The starting design was an antibody Fv set against a DUF4890 domain-containing protein from Carboxylicivirga, whose sequence here may cover just one domain.

Target: MKKQILKLTMMICALALMTNVNAQKLSKKAQDAVKQEVTEMAQVMDLSQDQQNQMIELKTQLRLKNAKASKEHAKGSQELKDVRKANMQAYMADMKKVCTKEQMAKWQKHKKAQKNK

Starting design: VH: EVQLQESGPSLVKPSQTLSLTCSVTGDSISSGNWSWIRKFPGNKLEYMGYIYYGRDPNYHPSLKSRISITRDTSKNQHYLQLSSVTTEDTATYYCANDSRGYWGEGTLVTVSA VL: DIVLTQSPATLSVTPGDSVSLSCRASQSVFKNLHWYQQKSHESPRLLIKYASTLHSGIPSRFSGSGSGTDFTLSINSVETEDFGMYFCQQGLYSPSTFGGGTKLEIK

Backbone model:
């Protein structure tokens, strides 16, 4: 029973997401950029294939939500900044559910090292 | 030291179900990616599918109607079932943990009348 | 499905030679390409992950390069223990797929 409810919930959430962004999909170039970014993450964090697939979905949804925000709010507005911040916070929360604490630490160390170069 | 060992029949008749067990020691199957790969005569490798903790299995599309990958974490084992086999399913079957590069020794399964 | 095409199918060399094995993907897999060795009667052994990262315990004479669709496994100064089959695998697109292999054999 719990597995059936979880599967149905995940299907409903996926359908809702597709409905909410059905007017827009990522371009081929943007899809490739997501896959390239996740490949770097997978190398650094030693992600499983399942974790890679989940991260591709999470990053795709982040880009779609931010593209929607840019259409709905003026460039440079506080409203746009607030929505993008909330989208990033939701993405980070979901990423913590997919990745272990050890994997997250490796990624943060990698990002810090890149910033210093 | 992590070890994976396949067990099951070496000979299966066409139309039967092939059932294999992967026994894992030195690591827990309750985390990580646990997969089945087979090697056909002629050295062709096929990734059959995998399970990841707490998720439904992911299967090769050509096998989806006949494959089942399951686990029993209390026994630290995962299982392959492949139904309706034909002689084209004759292969050496491996279990593996992809992310850590661990593979079992492999078991040859011959499908023959 | 992503097709990985390995060439040559067979490579005959003398120990001490340096060699390169090719793997080409039918579409970009970025750096999500891994190399395995399989000797007779043994299970596959992971050599290189993510195109160029040497797996723990693998001798430094092995190296990998490439991204996108074209990848190379290099063996600097082949040793007698290196003869066997070499496979590439992509792990980005489901289903994960393997190349057809290159047999490295003694000349």
């Amino acid at each position: 029973m719990k597995k059936q409810i979880l599967k149905l919930t995940m299907m409903i959430c996926a359908l809702a997401l597709m409905t909410n962004v059905n007017a827009q999909k990522l371009s081929k170039k943007a899809q490739d950029a997501v896959k390239q970014e996740v490949t770097e993450m997978a190398q650094v964090m030693d992600l499983s294939q399942d974790q890679q697939n989940q991260m591709i979905e999470l990053k795709t949804q982040l880009r779609l939500k931010n593209a929607k925000a840019s259409k709905e709010h003026a460039k440079g507005s506080q409203e746009l900044k607030d929505v993008r911040k909330a989208n990033m916070q939701a993405y980070m929360a979901d990423m913590k559910k997919v990745c272990t604490k050890e994997q997250m630490a490796k990624w943060q160390k990698h990002k810090k090292a890149q910033k210093n170069k | 030291e992590v070890q994976l060992q396949e067990s099951g029949p070496s000979l299966v008749k066409p139309s039967q179900t092939l059932s294999l067990t992967c026994s894992v020691t030195g690591d827990s199957i309750s985390s990580g990616n646990w997969s089945w790969i087979r090697k056909f005569p002629g050295n062709k490798l096929e990734y059959m599918g995998y399970i990841y903790y707490g998720r439904d299995p992911n299967y090769h599309p050509s096998l989806k109607s006949r494959i089942s990958i399951t686990r029993d974490t209390s026994k630290n084992q995962h299982y392959l079932q492949l139904s309706s086999v034909t002689t084209e399913d004759t292969a050496t079957y491996y279990c593996a943990n992809d992310s850590r590069g661990y593979w079992g020794e492999g078991t040859l399964v011959t499908v023959s009348a | 499905d992503i097709v990985l095409t390995q060439s040559p199918a067979t490579l005959s060399v003398t120990p001490g030679d340096s060699v390169s094995l090719s793997c080409r993907a039918s579409q970009s897999v970025f750096k999500n390409l891994h190399w395995y060795q399989q000797k007779s009667h043994e299970s596959p052994r992971l050599l290189i992950k993510y195109a160029s990262t040497l797996h723990s315990g693998i001798p430094s004479r092995f190296s990998g390069s490439g991204s996108g669709t074209d990848f190379t496994l290099s063996i600097n100064s082949v040793e007698t223990e290196d003869f066997g089959m070499y496979f590439c695998q992509q792990g980005l697109y489901s289903p994960s797929t393997f190349g057809g292999g290159t047999k490295l054999e003694i000349k």

Binder residues carry the prefix H: (heavy) or L: (light), target residues carry none, and numbering is sequential along each chain. The Fv sat across two helical stretches and their connecting loop, Asp46 to Ser48. The light chain covered Asp32 to Asp46 and reached Gln52, while the heavy chain met Ser48 to Gln54. All structures and outcomes here came from computer models, and none was measured in an experiment. Each round was compared with the parent sequence, the best design up to that point.

## Round 1: H:Y52L

In CDR-H2, H:Tyr52 lay against Ser48, Asp50 and Gln51 and hydrogen-bonded to Gln51. Leucine in its place gave a much poorer predicted binder, with no reliable pose. A branched aliphatic side chain probably could not cover the same surface as a flat ring.

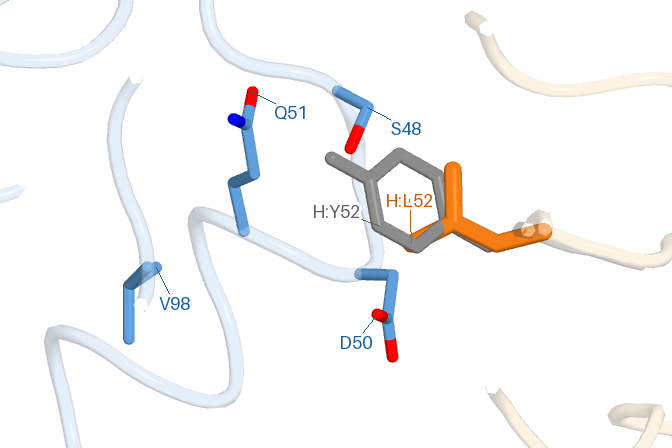
H:Y52L is overlaid on the parent pose near Ser48, Asp50 and Gln51, with the old side chain gray, the new one orange and target residues blue. These views use one predicted model apiece and draw its polar contacts as dashes; the discussion ignores those that don't recur across predictions.

## Round 2: H:S99T

H:Ser99, in CDR-H3, only grazed Asp46. The threonine variant was a much better predicted binder and became the parent sequence. H:Thr99 brushed Asp46, Ser48 and Gln49, H:Arg55 now packed against Asp50, and the L:Gly91 backbone bonded to Gln49. The added methyl may have settled the fit, though such light contacts hardly explain so large a gain.

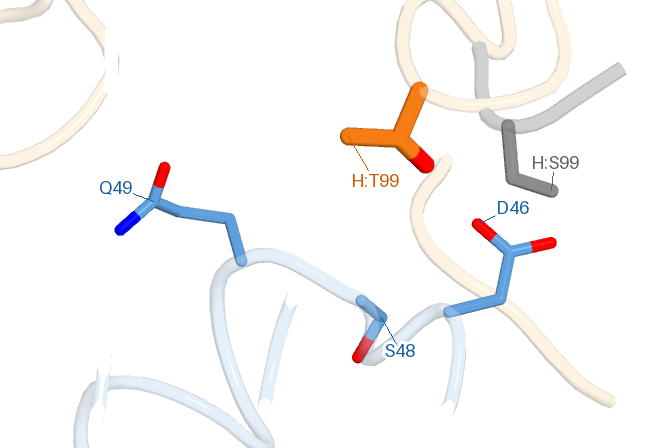
H:S99T is shown beside Asp46, Ser48 and Gln49.

## Round 3: L:N32H

L:Asn32, in CDR-L1, rested on Thr39 and hydrogen-bonded to Gln52. With histidine there, the design was a far poorer predicted binder and could not be placed with confidence. The ring may have been too bulky for this spot between the helices.

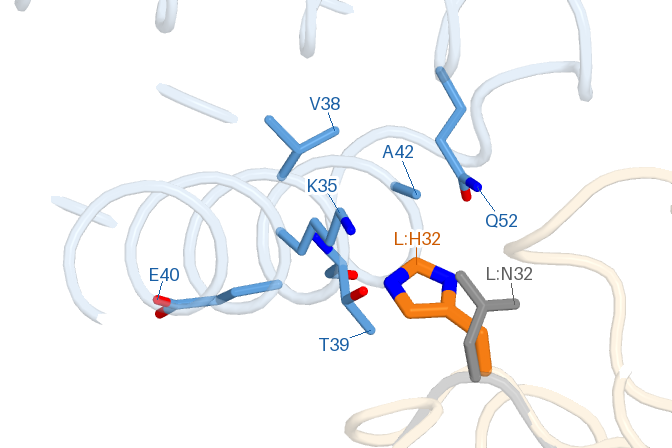
L:N32H is overlaid on the parent pose near Thr39 and Gln52.

## Round 4: L:Y50E

This replacement removed the CDR-L2 ring that lay over Ala42 and Gln43. Predicted binding fell sharply, and no dependable pose emerged. Glutamate likely made a poor cover for alanine's methyl group, since burying a charge is costly.

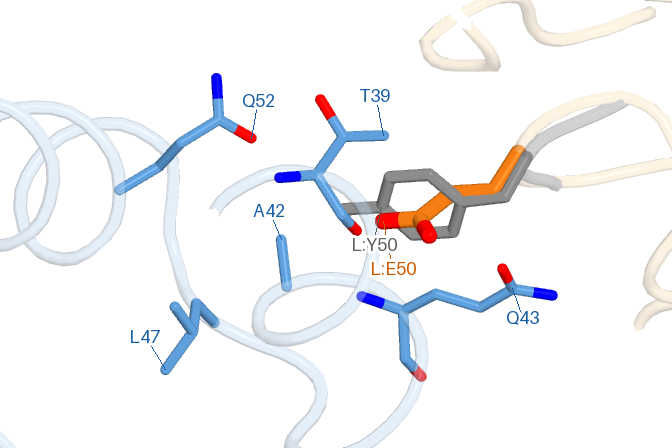
L:Y50E is overlaid on the parent pose near Ala42 and Gln43.

## Round 5: H:Y52W, H:R55W and L:F30P

H:Tyr52 touched Ser48 and Asp50, H:Arg55 packed against Asp50 and Gln54 with a salt bridge to Asp50, and L:Phe30 covered Asp32, Lys35 and Gln36. The triple variant was a much poorer predicted binder whose position was uncertain. Losing the charge pair, losing the phenyl ring or crowding by tryptophans could each have contributed.

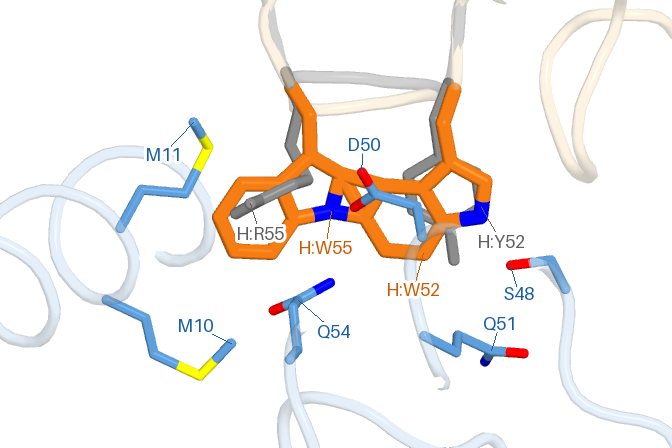
H:R55W and H:Y52W are overlaid on the parent pose near Ser48, Asp50, Gln51 and Gln54.

## Round 6: H:T99E

H:Thr99 made glancing contact with Asp46, Ser48 and Gln49. Glutamate left a far poorer predicted binder, without a trustworthy pose. A longer, negative side chain probably suited neither the available space nor the nearby Asp46.

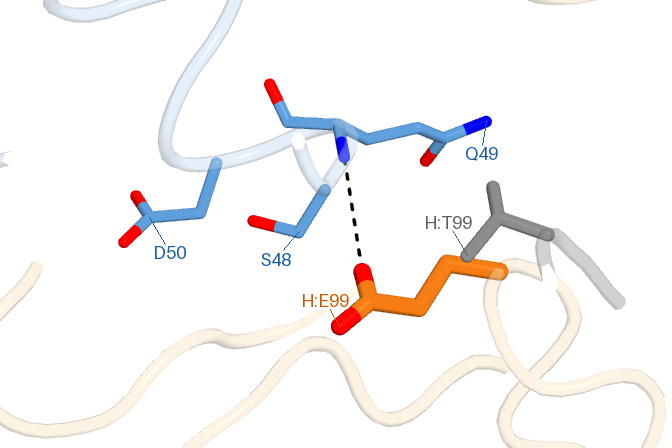
H:T99E is shown with Ser48, Gln49 and Asp50.

## Round 7: H:N33E

In CDR-H1, H:Asn33 hydrogen-bonded to the backbone of Asp50. Its replacement by glutamate produced a better predicted binder, which was carried forward. H:Glu33 packed against Ser48 and Gln49 and bonded to Ser48 and the backbones of Gln49 and Asp50, while H:Tyr52 regained its bond to Gln51. Gln49 begins a helix, where backbone NH groups are left unpaired, so the carboxylate plausibly capped them.

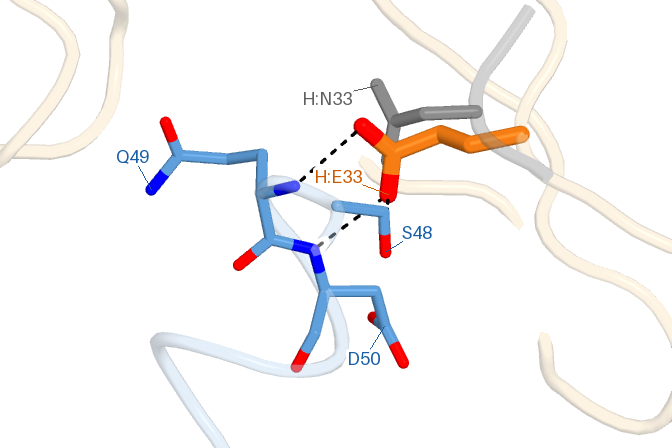
H:N33E is shown with Ser48, Gln49 and Asp50.

## Round 8: H:Y50T

H:Tyr50, in CDR-H2, lay along Gln49 and Asp50 and hydrogen-bonded to Asp50. The threonine version was a much poorer predicted binder and found no convincing pose. It retained a hydroxyl but was presumably too short to stand in for the ring.

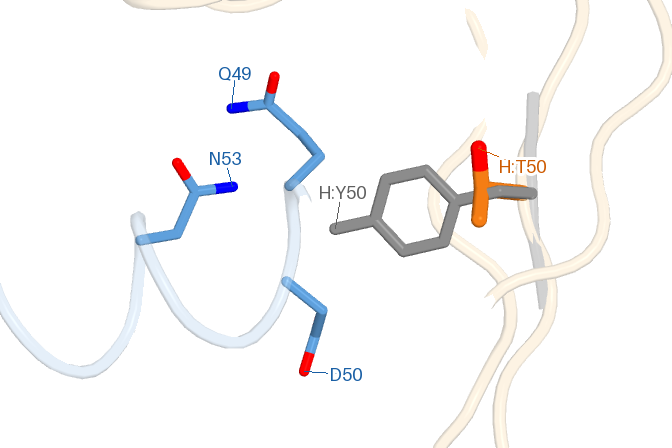
H:Y50T is overlaid on the parent pose near Gln49 and Asp50.

## Round 9: L:Y50P

Proline replaced L:Tyr50, the ring over Ala42 and Gln43. A far poorer predicted binder resulted, with its placement unresolved. Proline probably covered too little of the helix and may also have distorted CDR-L2.

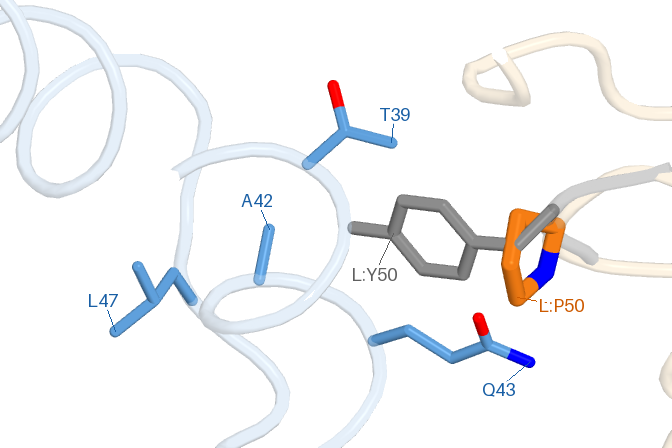
L:Y50P is overlaid on the parent pose near Ala42 and Gln43.

## Round 10: H:Y52K, H:R55Y and L:Y50V

H:Tyr52 contacted Asp50 and Gln51, H:Arg55 paired with Asp50 and touched Gln54, and L:Tyr50 covered Ala42 and Gln43. Together the replacements made a much poorer predicted binder with no credible pose. Two packing rings and a salt bridge were removed at once, so their effects could not be separated.

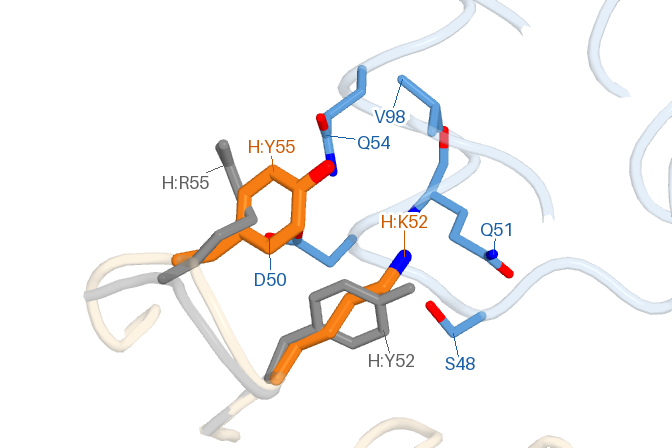
H:Y52K and H:R55Y are overlaid on the parent pose near Asp50, Gln51 and Gln54.

## Round 11: H:Y50K

Lysine took the place of H:Tyr50, which packed against Gln49 and Asp50 and bonded to the latter. This was a far poorer predicted binder, and its pose was unreliable. Although lysine could in principle pair with Asp50, this result and round 8 suggested that the ring's shape mattered more.

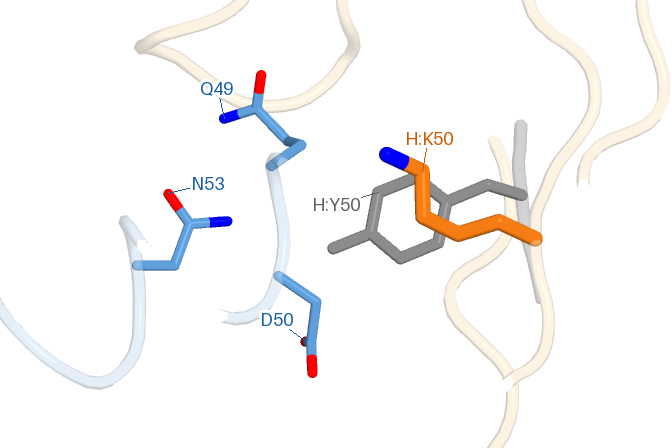
H:Y50K is shown with Gln49, Asp50 and Asn53.

## Round 12: L:F30K, L:N32V and L:G91Q

L:Phe30 lay across Asp32, Lys35 and Gln36, while L:Asn32 and the backbone of L:Gly91, in CDR-L3, both hydrogen-bonded to Gln52. The combination proved a much poorer predicted binder that could not be docked confidently. Lysine near Lys35 or added bulk near Gln52 may have hurt, but no replacement was tested alone.

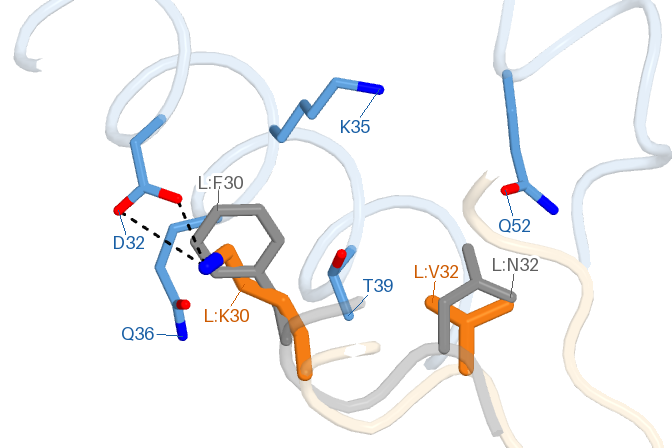
L:F30K and L:N32V are shown with Asp32, Lys35, Gln36, Thr39 and Gln52.

## Round 13: H:Y52L

This replacement recurred in a parent sequence now carrying H:Thr99 and H:Glu33, where H:Tyr52 packed against Asp50 and Gln51 and bonded to Gln51. Again the variant was a much poorer predicted binder. H:Leu52 touched only Asp50, and H:Arg55 lost its packing there. The ring thus seemed both to reach Gln51 and to support the arginine.

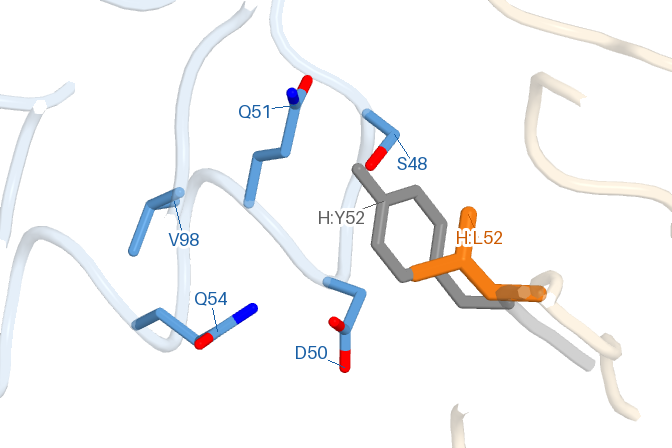
H:Y52L is shown with Ser48, Asp50, Gln51 and Gln54.

## Round 14: L:K49N, L:Y50H and L:T53Q

The framework residue L:Lys49 formed a salt bridge with Asp46, L:Tyr50 covered Ala42 and Gln43, and L:Thr53 hydrogen-bonded to Gln43. Changing all three yielded a far poorer predicted binder with no settled pose. The lost charge pair and the smaller, more polar ring were both plausible causes.

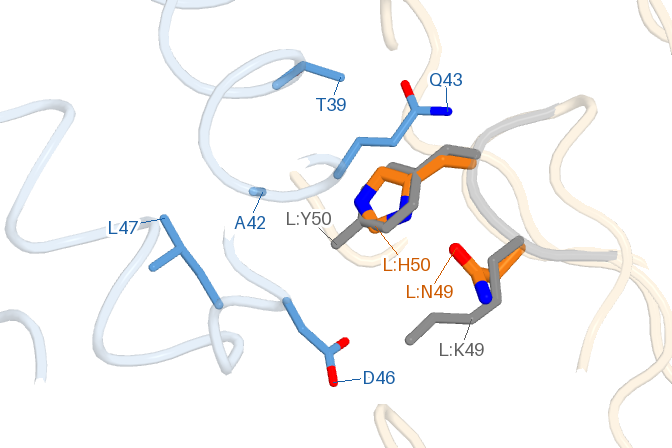
L:Y50H and L:K49N are overlaid on the parent pose near Ala42, Gln43 and Asp46.

## Round 15: H:Y52L, L:T53D and L:Y93G

H:Tyr52 met Asp50 and Gln51, L:Thr53 bonded to Gln43, and L:Tyr93, in CDR-L3, packed against and bonded to Lys35. The result was a poorer predicted binder. H:Leu52 reached only Asp50, L:Asp53 kept the Gln43 bond, and L:Gly93 made no lasting contact. L:Phe30 gained Thr39, while L:Gly91 lost its bond to Gln52. These contacts did not explain why the decline was milder than with H:Y52L alone.

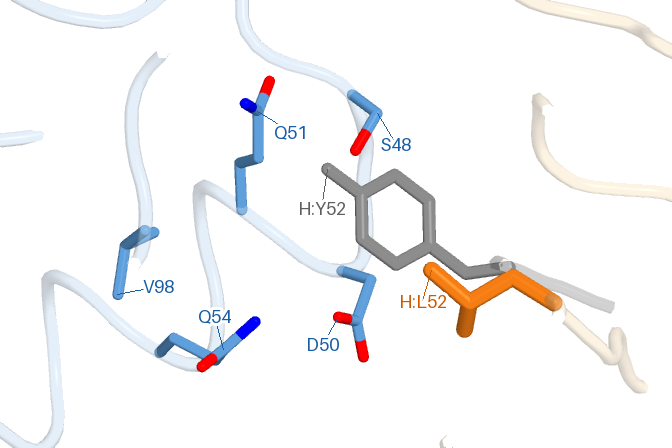
H:Y52L is shown near Ser48, Asp50, Gln51 and Gln54.

## Round 16: H:R55N

H:Arg55, in CDR-H2, packed against Asp50 and Gln54 and formed a salt bridge with Asp50. Asparagine made the design a much poorer predicted binder. H:Asn55 managed only a hydrogen bond to Asp50, and H:Glu33 lost its bond to Ser48, although H:Tyr52 gained packing there. Arginine's charge and reach both likely counted.

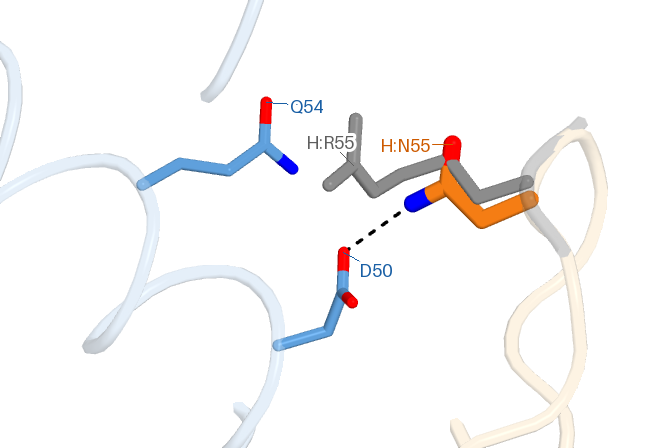
H:R55N is shown with Asp50 and Gln54.

## Round 17: H:Y52F, L:N32P and L:Y50F

H:Tyr52 lay on Asp50 and Gln51 and bonded to Gln51, L:Asn32 bonded to Gln52, and L:Tyr50 covered Ala42 and Gln43. This set gave a better predicted binder and became the parent sequence.

Both phenylalanines kept the tyrosines' packing. H:Phe52 lacked the Gln51 bond, while L:Phe50 added a backbone hydrogen bond with Gln43. L:Pro32 nestled against Thr39 and Gln52. Nearby, L:Phe30 and L:Lys31 gained Thr39 and L:Lys31 bonded to Gln43, though L:Leu92 lost Lys35. The two hydroxyls appeared dispensable here, and compact proline may have steadied CDR-L1, but no single replacement could be credited.

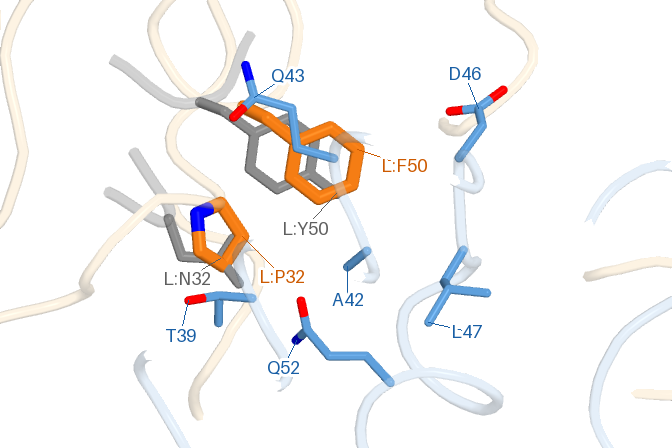
L:Y50F and L:N32P are shown with Thr39, Ala42, Gln43 and Gln52.

## Round 18: L:F30W

L:Phe30, in CDR-L1, spanned Asp32, Lys35, Gln36 and Thr39. With tryptophan, the design was a poorer predicted binder. The larger ring touched the same four residues, so the contacts left the decline unexplained; its bulk may have fitted less comfortably.

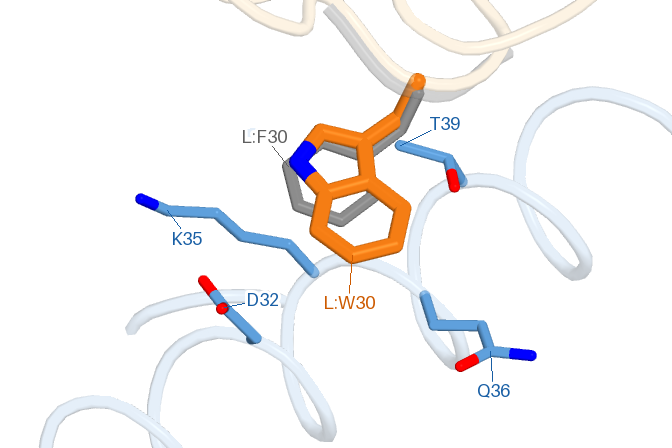
L:F30W is shown with Asp32, Lys35, Gln36 and Thr39.

## What the predictions favored

The best design came from round 17 and carried H:N33E, H:Y52F, H:S99T, L:N32P and L:Y50F. It was a much better predicted binder than the starting design, with a confidently modelled interface.

Best design: VH: EVQLQESGPSLVKPSQTLSLTCSVTGDSISSGEWSWIRKFPGNKLEYMGYIFYGRDPNYHPSLKSRISITRDTSKNQHYLQLSSVTTEDTATYYCANDTRGYWGEGTLVTVSA VL: DIVLTQSPATLSVTPGDSVSLSCRASQSVFKPLHWYQQKSHESPRLLIKFASTLHSGIPSRFSGSGSGTDFTLSINSVETEDFGMYFCQQGLYSPSTFGGGTKLEIK

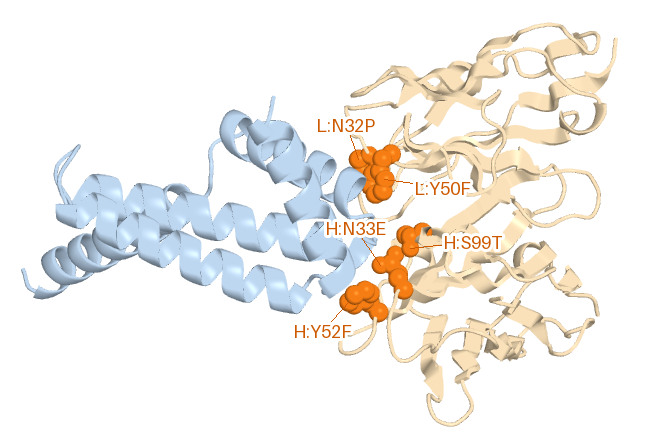
The whole final complex shows the target in pale blue, the binder in pale orange and side chains changed from the start as orange spheres.

Around Ser48 to Gln54, the predictions favored H:Glu33 at the start of the helix, aromatic rings at H:50 and H:52, a long positive H:Arg55 against Asp50, and a small neutral threonine at H:99. Along the other helix, they favored phenylalanine over tryptophan at L:30 and a six-membered aromatic ring at L:50 over Ala42 and Gln43. Compact L:Pro32 suited Thr39 and Gln52, at least alongside the two new phenylalanines. The L:Lys49 salt bridge to Asp46, the L:Gly91 bond to Gln52 and the contacts of L:Tyr93 with Lys35 and L:Thr53 with Gln43 remained, though none was tested alone.

The predictions argued against trading the interface rings for aliphatic, small or charged side chains, against shortening and neutralizing H:Arg55, and against histidine at L:32. Negative charge depended on placement: it was favored at H:33, facing the helix backbone, and disfavored at H:99 and L:50.